# Minibinder mutants against a Staphylococcus phage protein

The target is a phage protein from Staphylococcus; the sequence shown may be one domain of it.

Target sequence: MNCQTESVVRLCVRYAEQLSVFEEFTVLDILGDISVDQISDSTLYYICEKFYLLVLQNNVMGVKIIENNMETVCEVKYKKMF

Starting design, an 88-residue minibinder: QFEFKNEKEREKWKKVIYKLLSVIVEAYKNGDNEKVDEILSILKGFDLSIIQEAMNEFVEDNPTEETAEVLQEVYNPLREYYLEQFLQ

Predicted structure:
């Protein structure tokens, strides 16, 4: 995976860590807010999966998975707890 | 760093951390900086992952912006400490 894709993952993490407390979101919401478009489905899936794994590992400050019974990892729902 | 033998032991220590969080949050609100520093020193003995789990549970029980803001102020110095340990 290239440096631009990893930079997008880091931007998603930084953006999520600055969200208002108690805000609920998906990775697709973040990507829309930071104006990331024109990416392949495989790149999108990689970003969503990497973000999901980082949250599972507690590497995204204050962010918790609140719903993961979804068809795709990009539909996983998170919440800013602090 | 502290390693857990199984899930039951991890849950036991998470409950200990939760109690430490209640103490440090109250100390922070009271401006008791000596107590805050004391509890921070104890928390540095656990990995950041289990601390964040306990913090999430604490916010679920105390869902106010004030609690969340205090926990950010507790989390940040712990994160900086672990980053410095990694670089050494």

Every structure here, and every change in binding, comes from computation; nothing was measured in a laboratory.

## Val59→Trp

The first template is the starting design. Its Val59, on helix 3, packs against the target's Phe22, Met81 and Phe82. The edit replaces this small, branched side chain with a large aromatic one.

The mutant is predicted to bind far more weakly, so the template stays as it is. No trustworthy pose comes with the prediction, so the new contacts of Trp59 can't be read. A likely reason is size: tryptophan is much bulkier than valine and may not fit the space between these target residues.

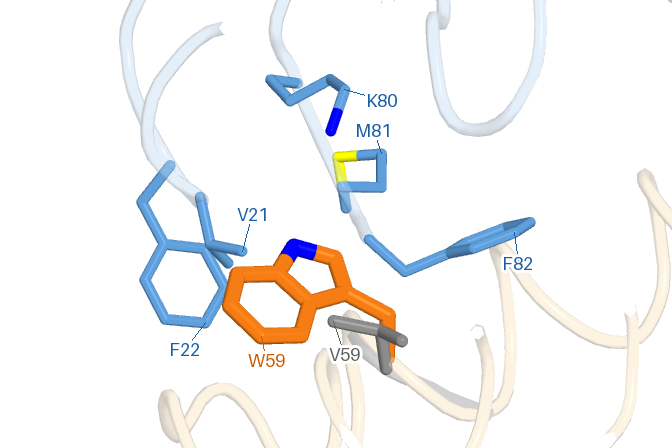
Close-up of Val59→Trp laid onto the template's pose, with the old side chain in gray, the new one in orange and the target's Val21, Phe22, Lys80, Met81 and Phe82 in blue. In every panel, a dashed line is a polar contact in that particular model; the text counts only contacts that most of the models share.

## Glu60→Asp with Tyr75→Glu

Glu60, on helix 3, forms a salt bridge with the target's Lys64. Tyr75, on helix 4, packs against the target's Met61 and Phe82. One edit shortens an acidic side chain; the other swaps an aromatic ring for an acid.

Binding is predicted to be far weaker, and neither edit is kept. The modelled pose is too uncertain to show what Asp60 or Glu75 touches. Placing a charge where a ring met two nonpolar residues is a plausible cause, but the shorter acid at position 60 could also contribute, and the pair can't be separated.

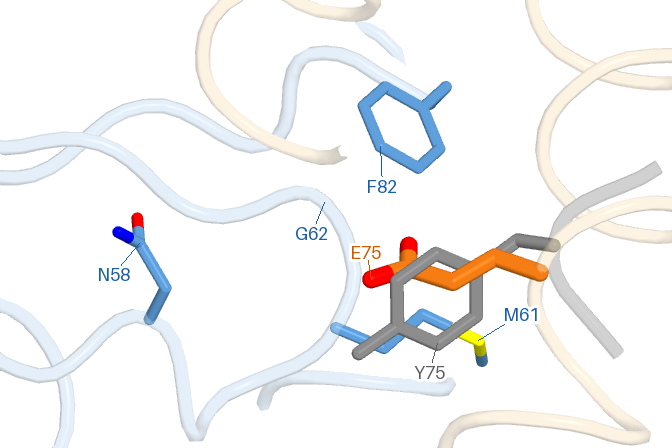
Close-up of the Tyr75→Glu edit, with the target's Asn58, Met61, Gly62 and Phe82.

## Ser49→Gln with Glu60→Ala

Ser49, on helix 3, hydrogen-bonds to the target's Asn58. Further along the same helix, Glu60 holds its salt bridge with the target's Lys64. The edits lengthen the first side chain and strip the second of its charge.

This mutant, too, is predicted to bind far more weakly, and the template is unchanged. Again there is no reliable pose from which to read new contacts. Alanine can't form a salt bridge with Lys64, which may account for part of the loss; how much Gln49 adds is unknown.

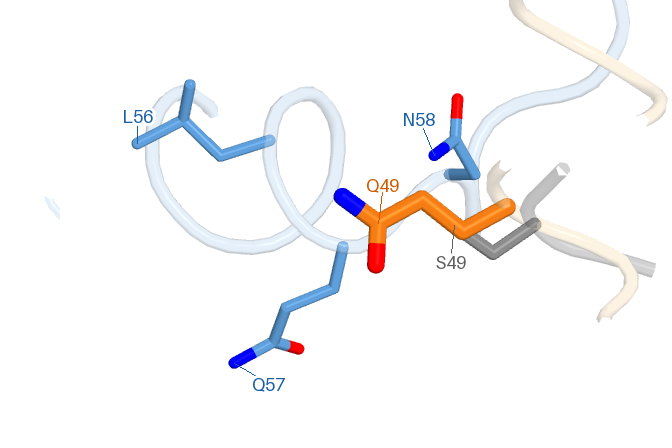
Close-up of the Ser49→Gln edit, with the target's Leu56, Gln57 and Asn58.

## Val59→Asp with Glu65→Val

Val59 returns, this time changed to an acid, while still packing in the template against the target's Phe22, Met81 and Phe82. Glu65, on helix 4, makes only slight contact with the target's Phe22, and becomes a nonpolar valine.

The pair is predicted to bind far more weakly than the template, which is retained. Without a dependable pose, the new contacts stay unknown. Asp59 would put a negative charge among nonpolar target side chains, a probable source of trouble, though the edit at 65 isn't tested separately.

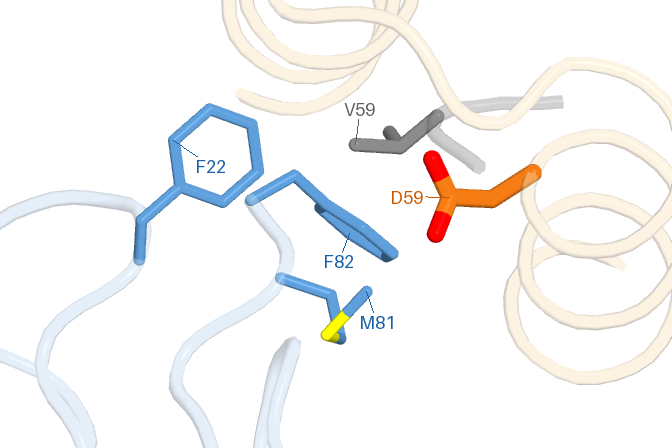
Close-up of the Val59→Asp edit, with the target's Phe22, Met81 and Phe82.

## Glu84→Arg

Glu84 lies near the end of helix 4 and has no steady contact with the target. The edit reverses its charge.

The prediction is for binding about as tight as before, and the template keeps Glu84. Arg84 has no steady target contact either. Distance from the interface probably explains why even a reversed charge matters so little.

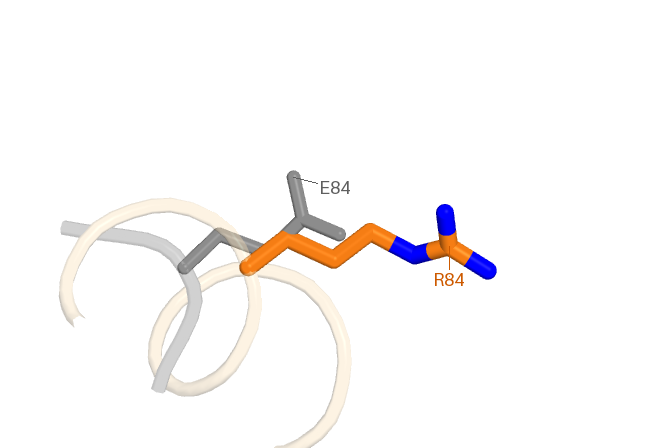
Close-up of Glu84→Arg, with no target residue near enough to be drawn.

## Gln52→Asn with Glu65→Lys

In the template, Gln52 on helix 3 packs against the target's Asn58, Met61 and Phe82, and its side chain hydrogen-bonds to the backbone of Val60 and Gly62. Glu65 on helix 4 only grazes the target's Phe22. One edit shortens an amide side chain; the other turns an acid into a base.

This mutant is predicted to bind more tightly, and both edits join the template. Asn52 now hydrogen-bonds to the backbone of the target's Asn58, Val60 and Gly62, while Lys65 still makes only slight contact with Phe22. Nearby, Glu53 packs on Asn58, and Asn56 gains packing on Gly62 and a hydrogen bond to the backbone of Val63; Ser49 loses its hydrogen bond to Asn58. The shorter amide may suit this polar backbone better, but the two edits arrive together and the credit can't be divided.

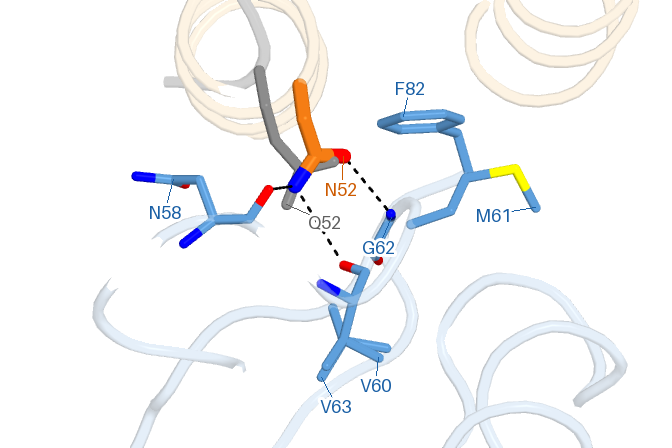
Close-up of the Gln52→Asn edit, with the target's Asn58, Val60, Met61, Gly62, Val63 and Phe82.

## Glu53→Gln with Tyr75→Phe

Glu53, on helix 3, both hydrogen-bonds to and packs on the target's Asn58. Tyr75, across on helix 4, packs on the target's Met61 and Phe82. The edits remove a charge from one side chain and a hydroxyl from the other.

The prediction is far weaker binding, and the template keeps both original residues. Gln53 merely brushes Asn58 and Phe75 merely brushes Met61. Asn56 also loses its contacts with Gly62 and Val63, while Leu48 and Ser49 pick up new ones. Weakened contact at both edited positions fits the result, but this mutant doesn't show which edit matters more.

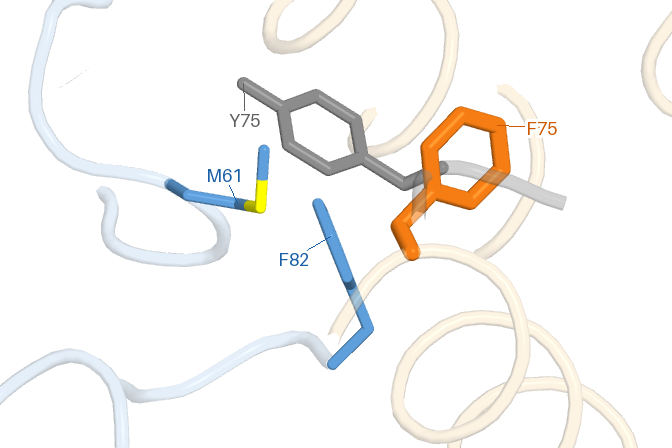
Close-up of the Tyr75→Phe edit in the mutant that also carries Glu53→Gln, with the target's Met61 and Phe82.

## Ser49→Leu with Leu71→Gln

Ser49 now packs on the target's Asn58. Leu71, on helix 4, packs on the target's Phe82. The edits exchange character: the polar residue becomes nonpolar and the nonpolar one polar.

Predicted binding drops a great deal, and the template stands. The pose isn't dependable enough to describe new contacts. Each edit appears mismatched to its neighbor, with leucine set beside a polar asparagine and glutamine beside an aromatic ring, but their separate effects are unknown.

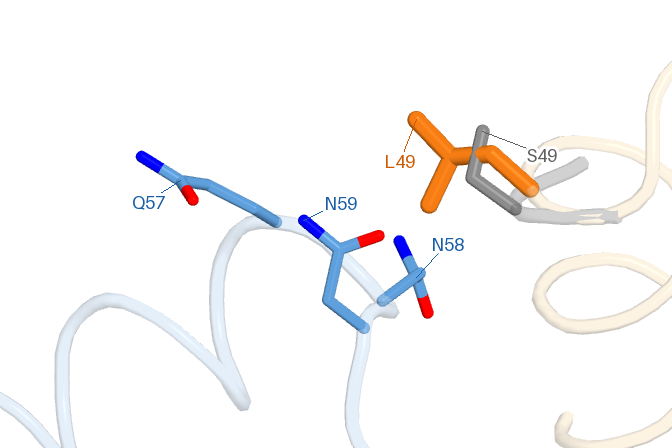
Close-up of the Ser49→Leu edit laid onto the template's pose, with the target's Gln57, Asn58 and Asn59.

## Lys65→Asp with Tyr75→Phe

Lys65 has only slight contact with the target's Phe22, and Tyr75 packs on the target's Met61 and Phe82. The first edit swaps a base for an acid; the second again removes the tyrosine hydroxyl.

The mutant is predicted to bind far more weakly and isn't carried forward. Asp65 still just grazes Phe22. Phe75 packs on Met61 but no longer on Phe82, while Glu53 loses its hydrogen bond to Asn58. The lost contact with Phe82 may contribute, though the charge change at 65 can't be excluded.

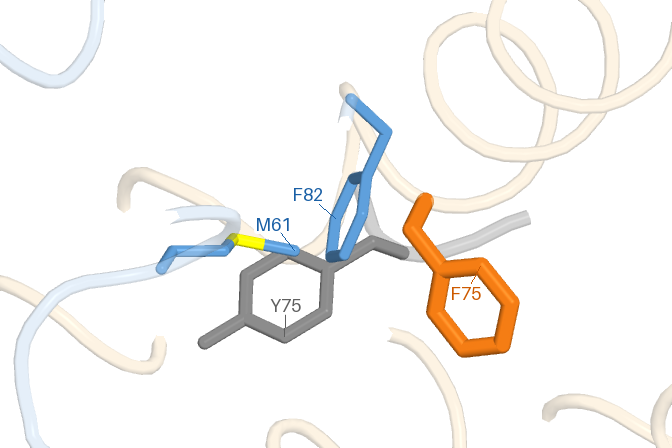
Close-up of the Tyr75→Phe edit in the mutant that also carries Lys65→Asp, with the target's Met61 and Phe82.

## Tyr75→Phe

Here the edit at Tyr75 is made alone. The template's tyrosine packs on the target's Met61 and Phe82, and the edit takes away nothing but its hydroxyl.

Even so, binding is predicted to be far weaker, and Tyr75 stays. Phe75 has only slight contact with Met61 and none listed with Phe82. Asn56 loses its contacts with Gly62 and Val63, although Leu48 and Ala68 gain some packing. The ring alone evidently isn't enough in these models; the hydroxyl's polarity probably helps hold the tyrosine in place.

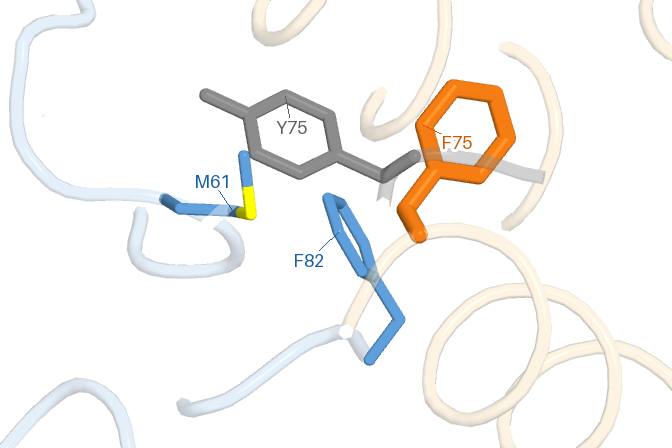
Close-up of Tyr75→Phe as a single edit, with the target's Met61 and Phe82.

## Asn76→Ile

Asn76, next to Tyr75 on helix 4, has slight contact with the target's Met61. The edit replaces its polar amide with a branched nonpolar side chain.

This mutant is predicted to bind more tightly, and Ile76 enters the template. Its contact with Met61 is still slight, so the listed contacts don't explain the gain. One possibility is that a nonpolar side chain is simply better placed beside methionine.

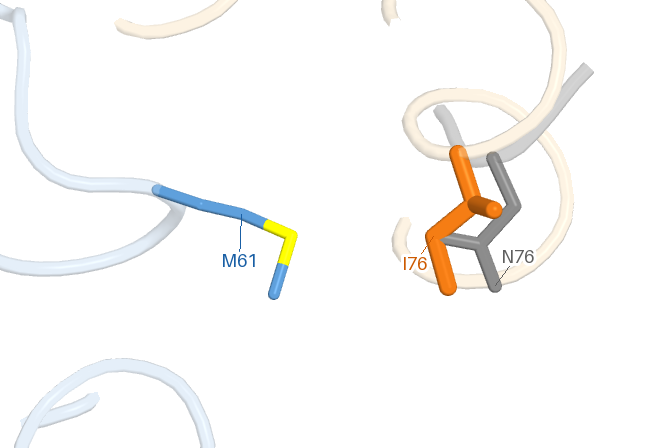
Close-up of Asn76→Ile, with the target's Met61.

## Met55→Ile with Asn56→Glu

Met55, on helix 3, packs on the target's Phe82. Its neighbor Asn56 packs on the target's Gly62 and Met81, and its side chain hydrogen-bonds to the backbone of Val63. The edits bring a branched side chain at 55 and an acid at 56.

Far weaker binding is predicted, and the template is kept. Ile55 still packs on Phe82, but Glu56 packs on Lys64 instead of keeping the asparagine's contacts. Asn52 also loses its hydrogen bond to the backbone of Gly62. Attraction between Glu56 and Lys64 apparently doesn't make up for what is lost, though Ile55 may share the blame.

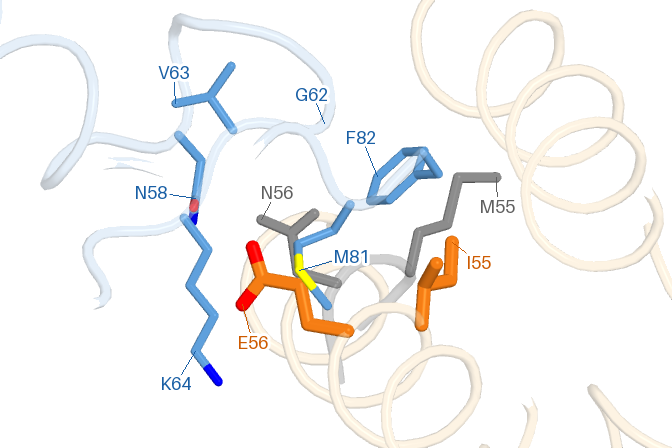
Close-up of Met55→Ile and Asn56→Glu, with the target's Asn58, Gly62, Val63, Lys64, Met81 and Phe82.

## Val59→Ile with Tyr75→Trp

Val59 packs on the target's Phe22 and Met81 in the present template, and Tyr75 on Met61 and Phe82. Both edits enlarge the side chain while keeping its general type, branched nonpolar at 59 and aromatic at 75.

The pair is predicted to bind far more weakly, so neither is adopted. Ile59 keeps the valine's contacts. Trp75 packs on Met61 but loses Phe82. The added bulk at 75 may be the larger problem, since the contacts change there, but the mutant doesn't prove it.

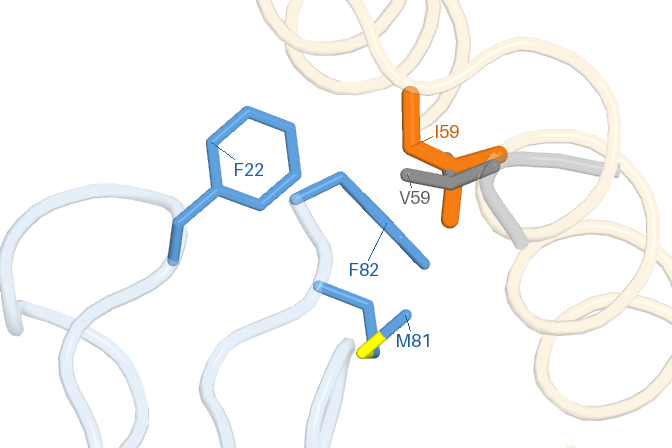
Close-up of the Val59→Ile edit, with the target's Phe22, Met81 and Phe82.

## Glu53→Asn with Asn56→Glu

Glu53 packs on the target's Asn58. Asn56 touches Gly62 and Met81 and hydrogen-bonds to the backbone of Val63. These edits move the acid from 53 to 56 and the amide the other way.

Binding is predicted to be far weaker, and the template is unchanged. Asn53 has no steady target contact, and Glu56 again packs on Lys64 in place of the asparagine's contacts. Tyr75 and Ile76 gain contacts with Asn58 and Met61, evidently too little to compensate. Losses at both edited positions could explain the drop.

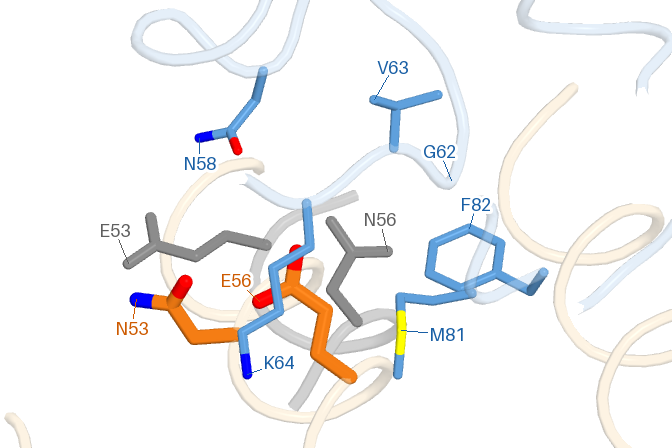
Close-up of Glu53→Asn and Asn56→Glu, with the target's Asn58, Gly62, Val63, Lys64, Met81 and Phe82.

## Phe2→Ile with Gln72→Arg

Phe2, on helix 1, has no steady contact with the target. Gln72, on helix 4, packs on the target's Phe82. The edits trade a ring for a branched side chain at 2 and a neutral amide for a long, positively charged side chain at 72.

The mutant is predicted to bind more tightly, and both edits are carried forward. Ile2 still touches nothing on the target. Arg72 packs on Met61 and Phe82 and hydrogen-bonds to the backbone of Leu19 and Phe82, despite lying near the like-charged Lys80. These added contacts are the likelier reason, though Ile2 isn't tested separately.

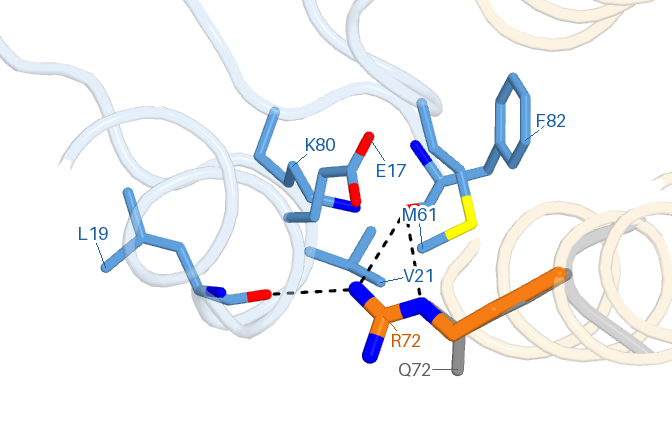
Close-up of the Gln72→Arg edit, with the target's Glu17, Leu19, Val21, Met61, Lys80 and Phe82.

## Ile42→Lys

Ile42 sits on helix 2, without steady target contact. The edit gives it a positive charge.

Predicted binding is about the same, and the template keeps Ile42. Lys42 makes no steady contact either, consistent with a position away from the interface.

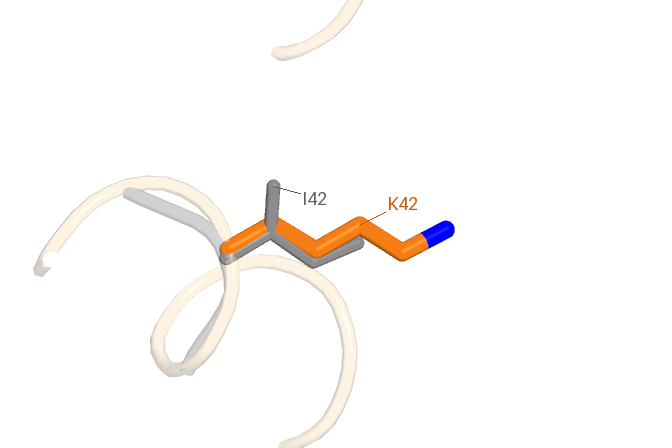
Close-up of Ile42→Lys, with no target residue near enough to be drawn.

## Phe86→Tyr

Phe86, near the end of helix 4, has no steady target contact. The edit adds a hydroxyl to its ring.

Little change in binding is predicted, and Phe86 remains. Tyr86 doesn't reach the target steadily, so the hydroxyl probably has nothing there to interact with.

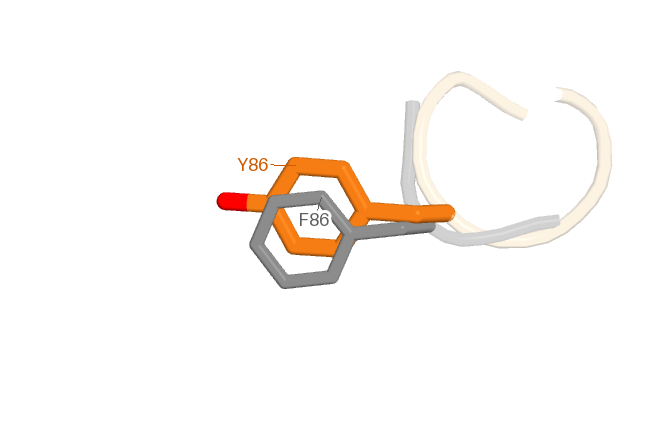
Close-up of Phe86→Tyr, with no target residue near enough to be drawn.

## Asn52→Gln with Lys65→Glu

In the current template, Asn52 packs on and hydrogen-bonds to the target's Asn58, and its side chain also hydrogen-bonds to the backbone of Gly62. Lys65 packs on Phe22. The edits return both positions to their residues in the starting design.

The prediction is far weaker binding, and the template keeps Asn52 and Lys65. Gln52 packs on Asn58, Met61 and Phe82 and hydrogen-bonds to the backbone of Val60 and Gly62; Glu65 still packs on Phe22. Asn56, however, loses its contacts with Gly62 and Val63. That loss may outweigh the longer amide's contacts, but the charge change at 65 remains a second candidate.

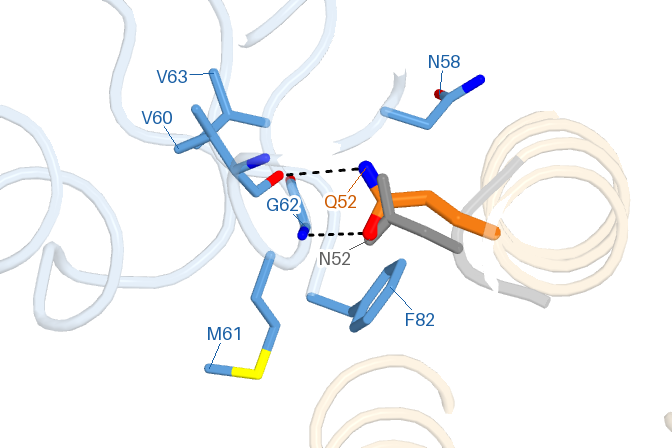
Close-up of the Asn52→Gln edit, with the target's Asn58, Val60, Met61, Gly62, Val63 and Phe82.

## Glu34→Lys with Glu69→Leu

Glu34, on helix 2, has no steady target contact. Glu69, on helix 4, slightly touches the target's Val21. One edit reverses a charge, and the other replaces an acid with a nonpolar side chain.

The pair is predicted to bind about as tightly as the template, which stays as it is. Lys34 remains without steady contact. Leu69 packs on Val21, as two nonpolar side chains might be expected to, but Asn56 loses its packing on Gly62, which may offset the gain.

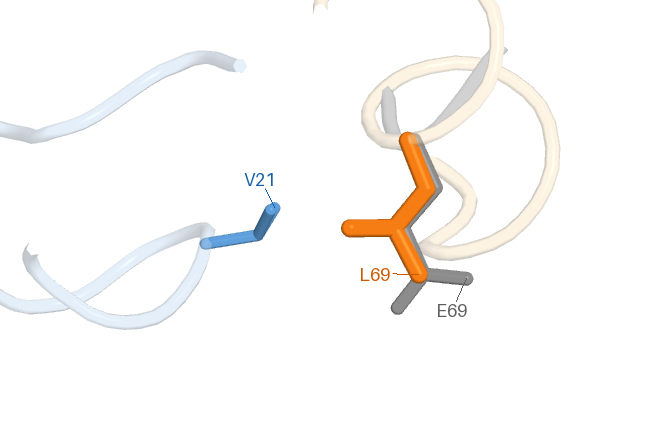
Close-up of the Glu69→Leu edit, with the target's Val21.

## The final design

The best design is the template that took up Gln52→Asn, Glu65→Lys, Asn76→Ile, Phe2→Ile and Gln72→Arg. It is predicted to bind far more tightly than the starting design.

Final design: QIEFKNEKEREKWKKVIYKLLSVIVEAYKNGDNEKVDEILSILKGFDLSIINEAMNEFVEDNPTKETAEVLREVYIPLREYYLEQFLQ

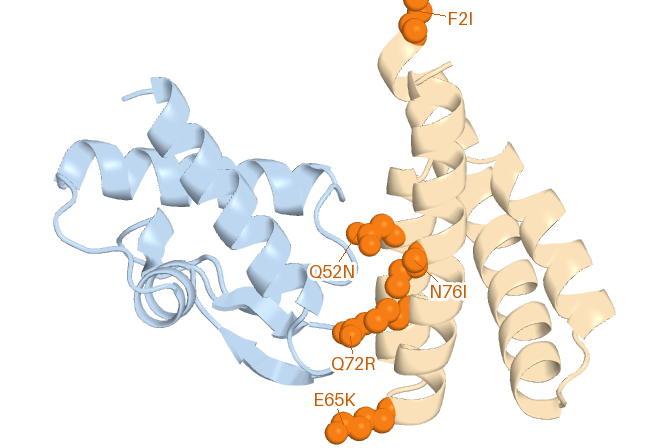
The whole final complex, with the target in pale blue, the binder in pale orange and the side chains that differ from the start as orange spheres.

## What this target wants from a binder

The predictions favor a binder whose helices 3 and 4 cover the target's nonpolar patch, formed by Phe22, Met61, Met81 and Phe82, while meeting the polar groups beside it.

On helix 4, position 75 wants tyrosine. Losing only the hydroxyl is costly, and glutamic acid and tryptophan also fare badly, though each was tried alongside another edit. Position 76 favors nonpolar isoleucine over asparagine. Arginine at 72 looks useful for reaching backbone as well as nonpolar surface, with the caveat that it arrived with Ile2. Leu71 and Ala68 supply nonpolar contact; Arg79 pairs with the target's Glu17, but neither Ala68 nor Arg79 was tested.

On helix 3, position 59 wants a compact nonpolar side chain: tryptophan alone is far worse, and aspartic acid and isoleucine fail in pairs. Asn56 seems worth keeping, since glutamic acid there fails in both pairings. Asparagine at 52 is favored together with lysine at 65, a pairing supported in both directions but never split. Glu60, facing Lys64, is best left alone, as is Ser49 near Asn58, though the evidence for each comes only from paired edits.

What to avoid is charge against the nonpolar patch, extra bulk at 59, and trading Asn56's contacts for a single attraction to Lys64. Positions 42, 84 and 86, away from the interface, tolerate the changes tried but offer no predicted gain.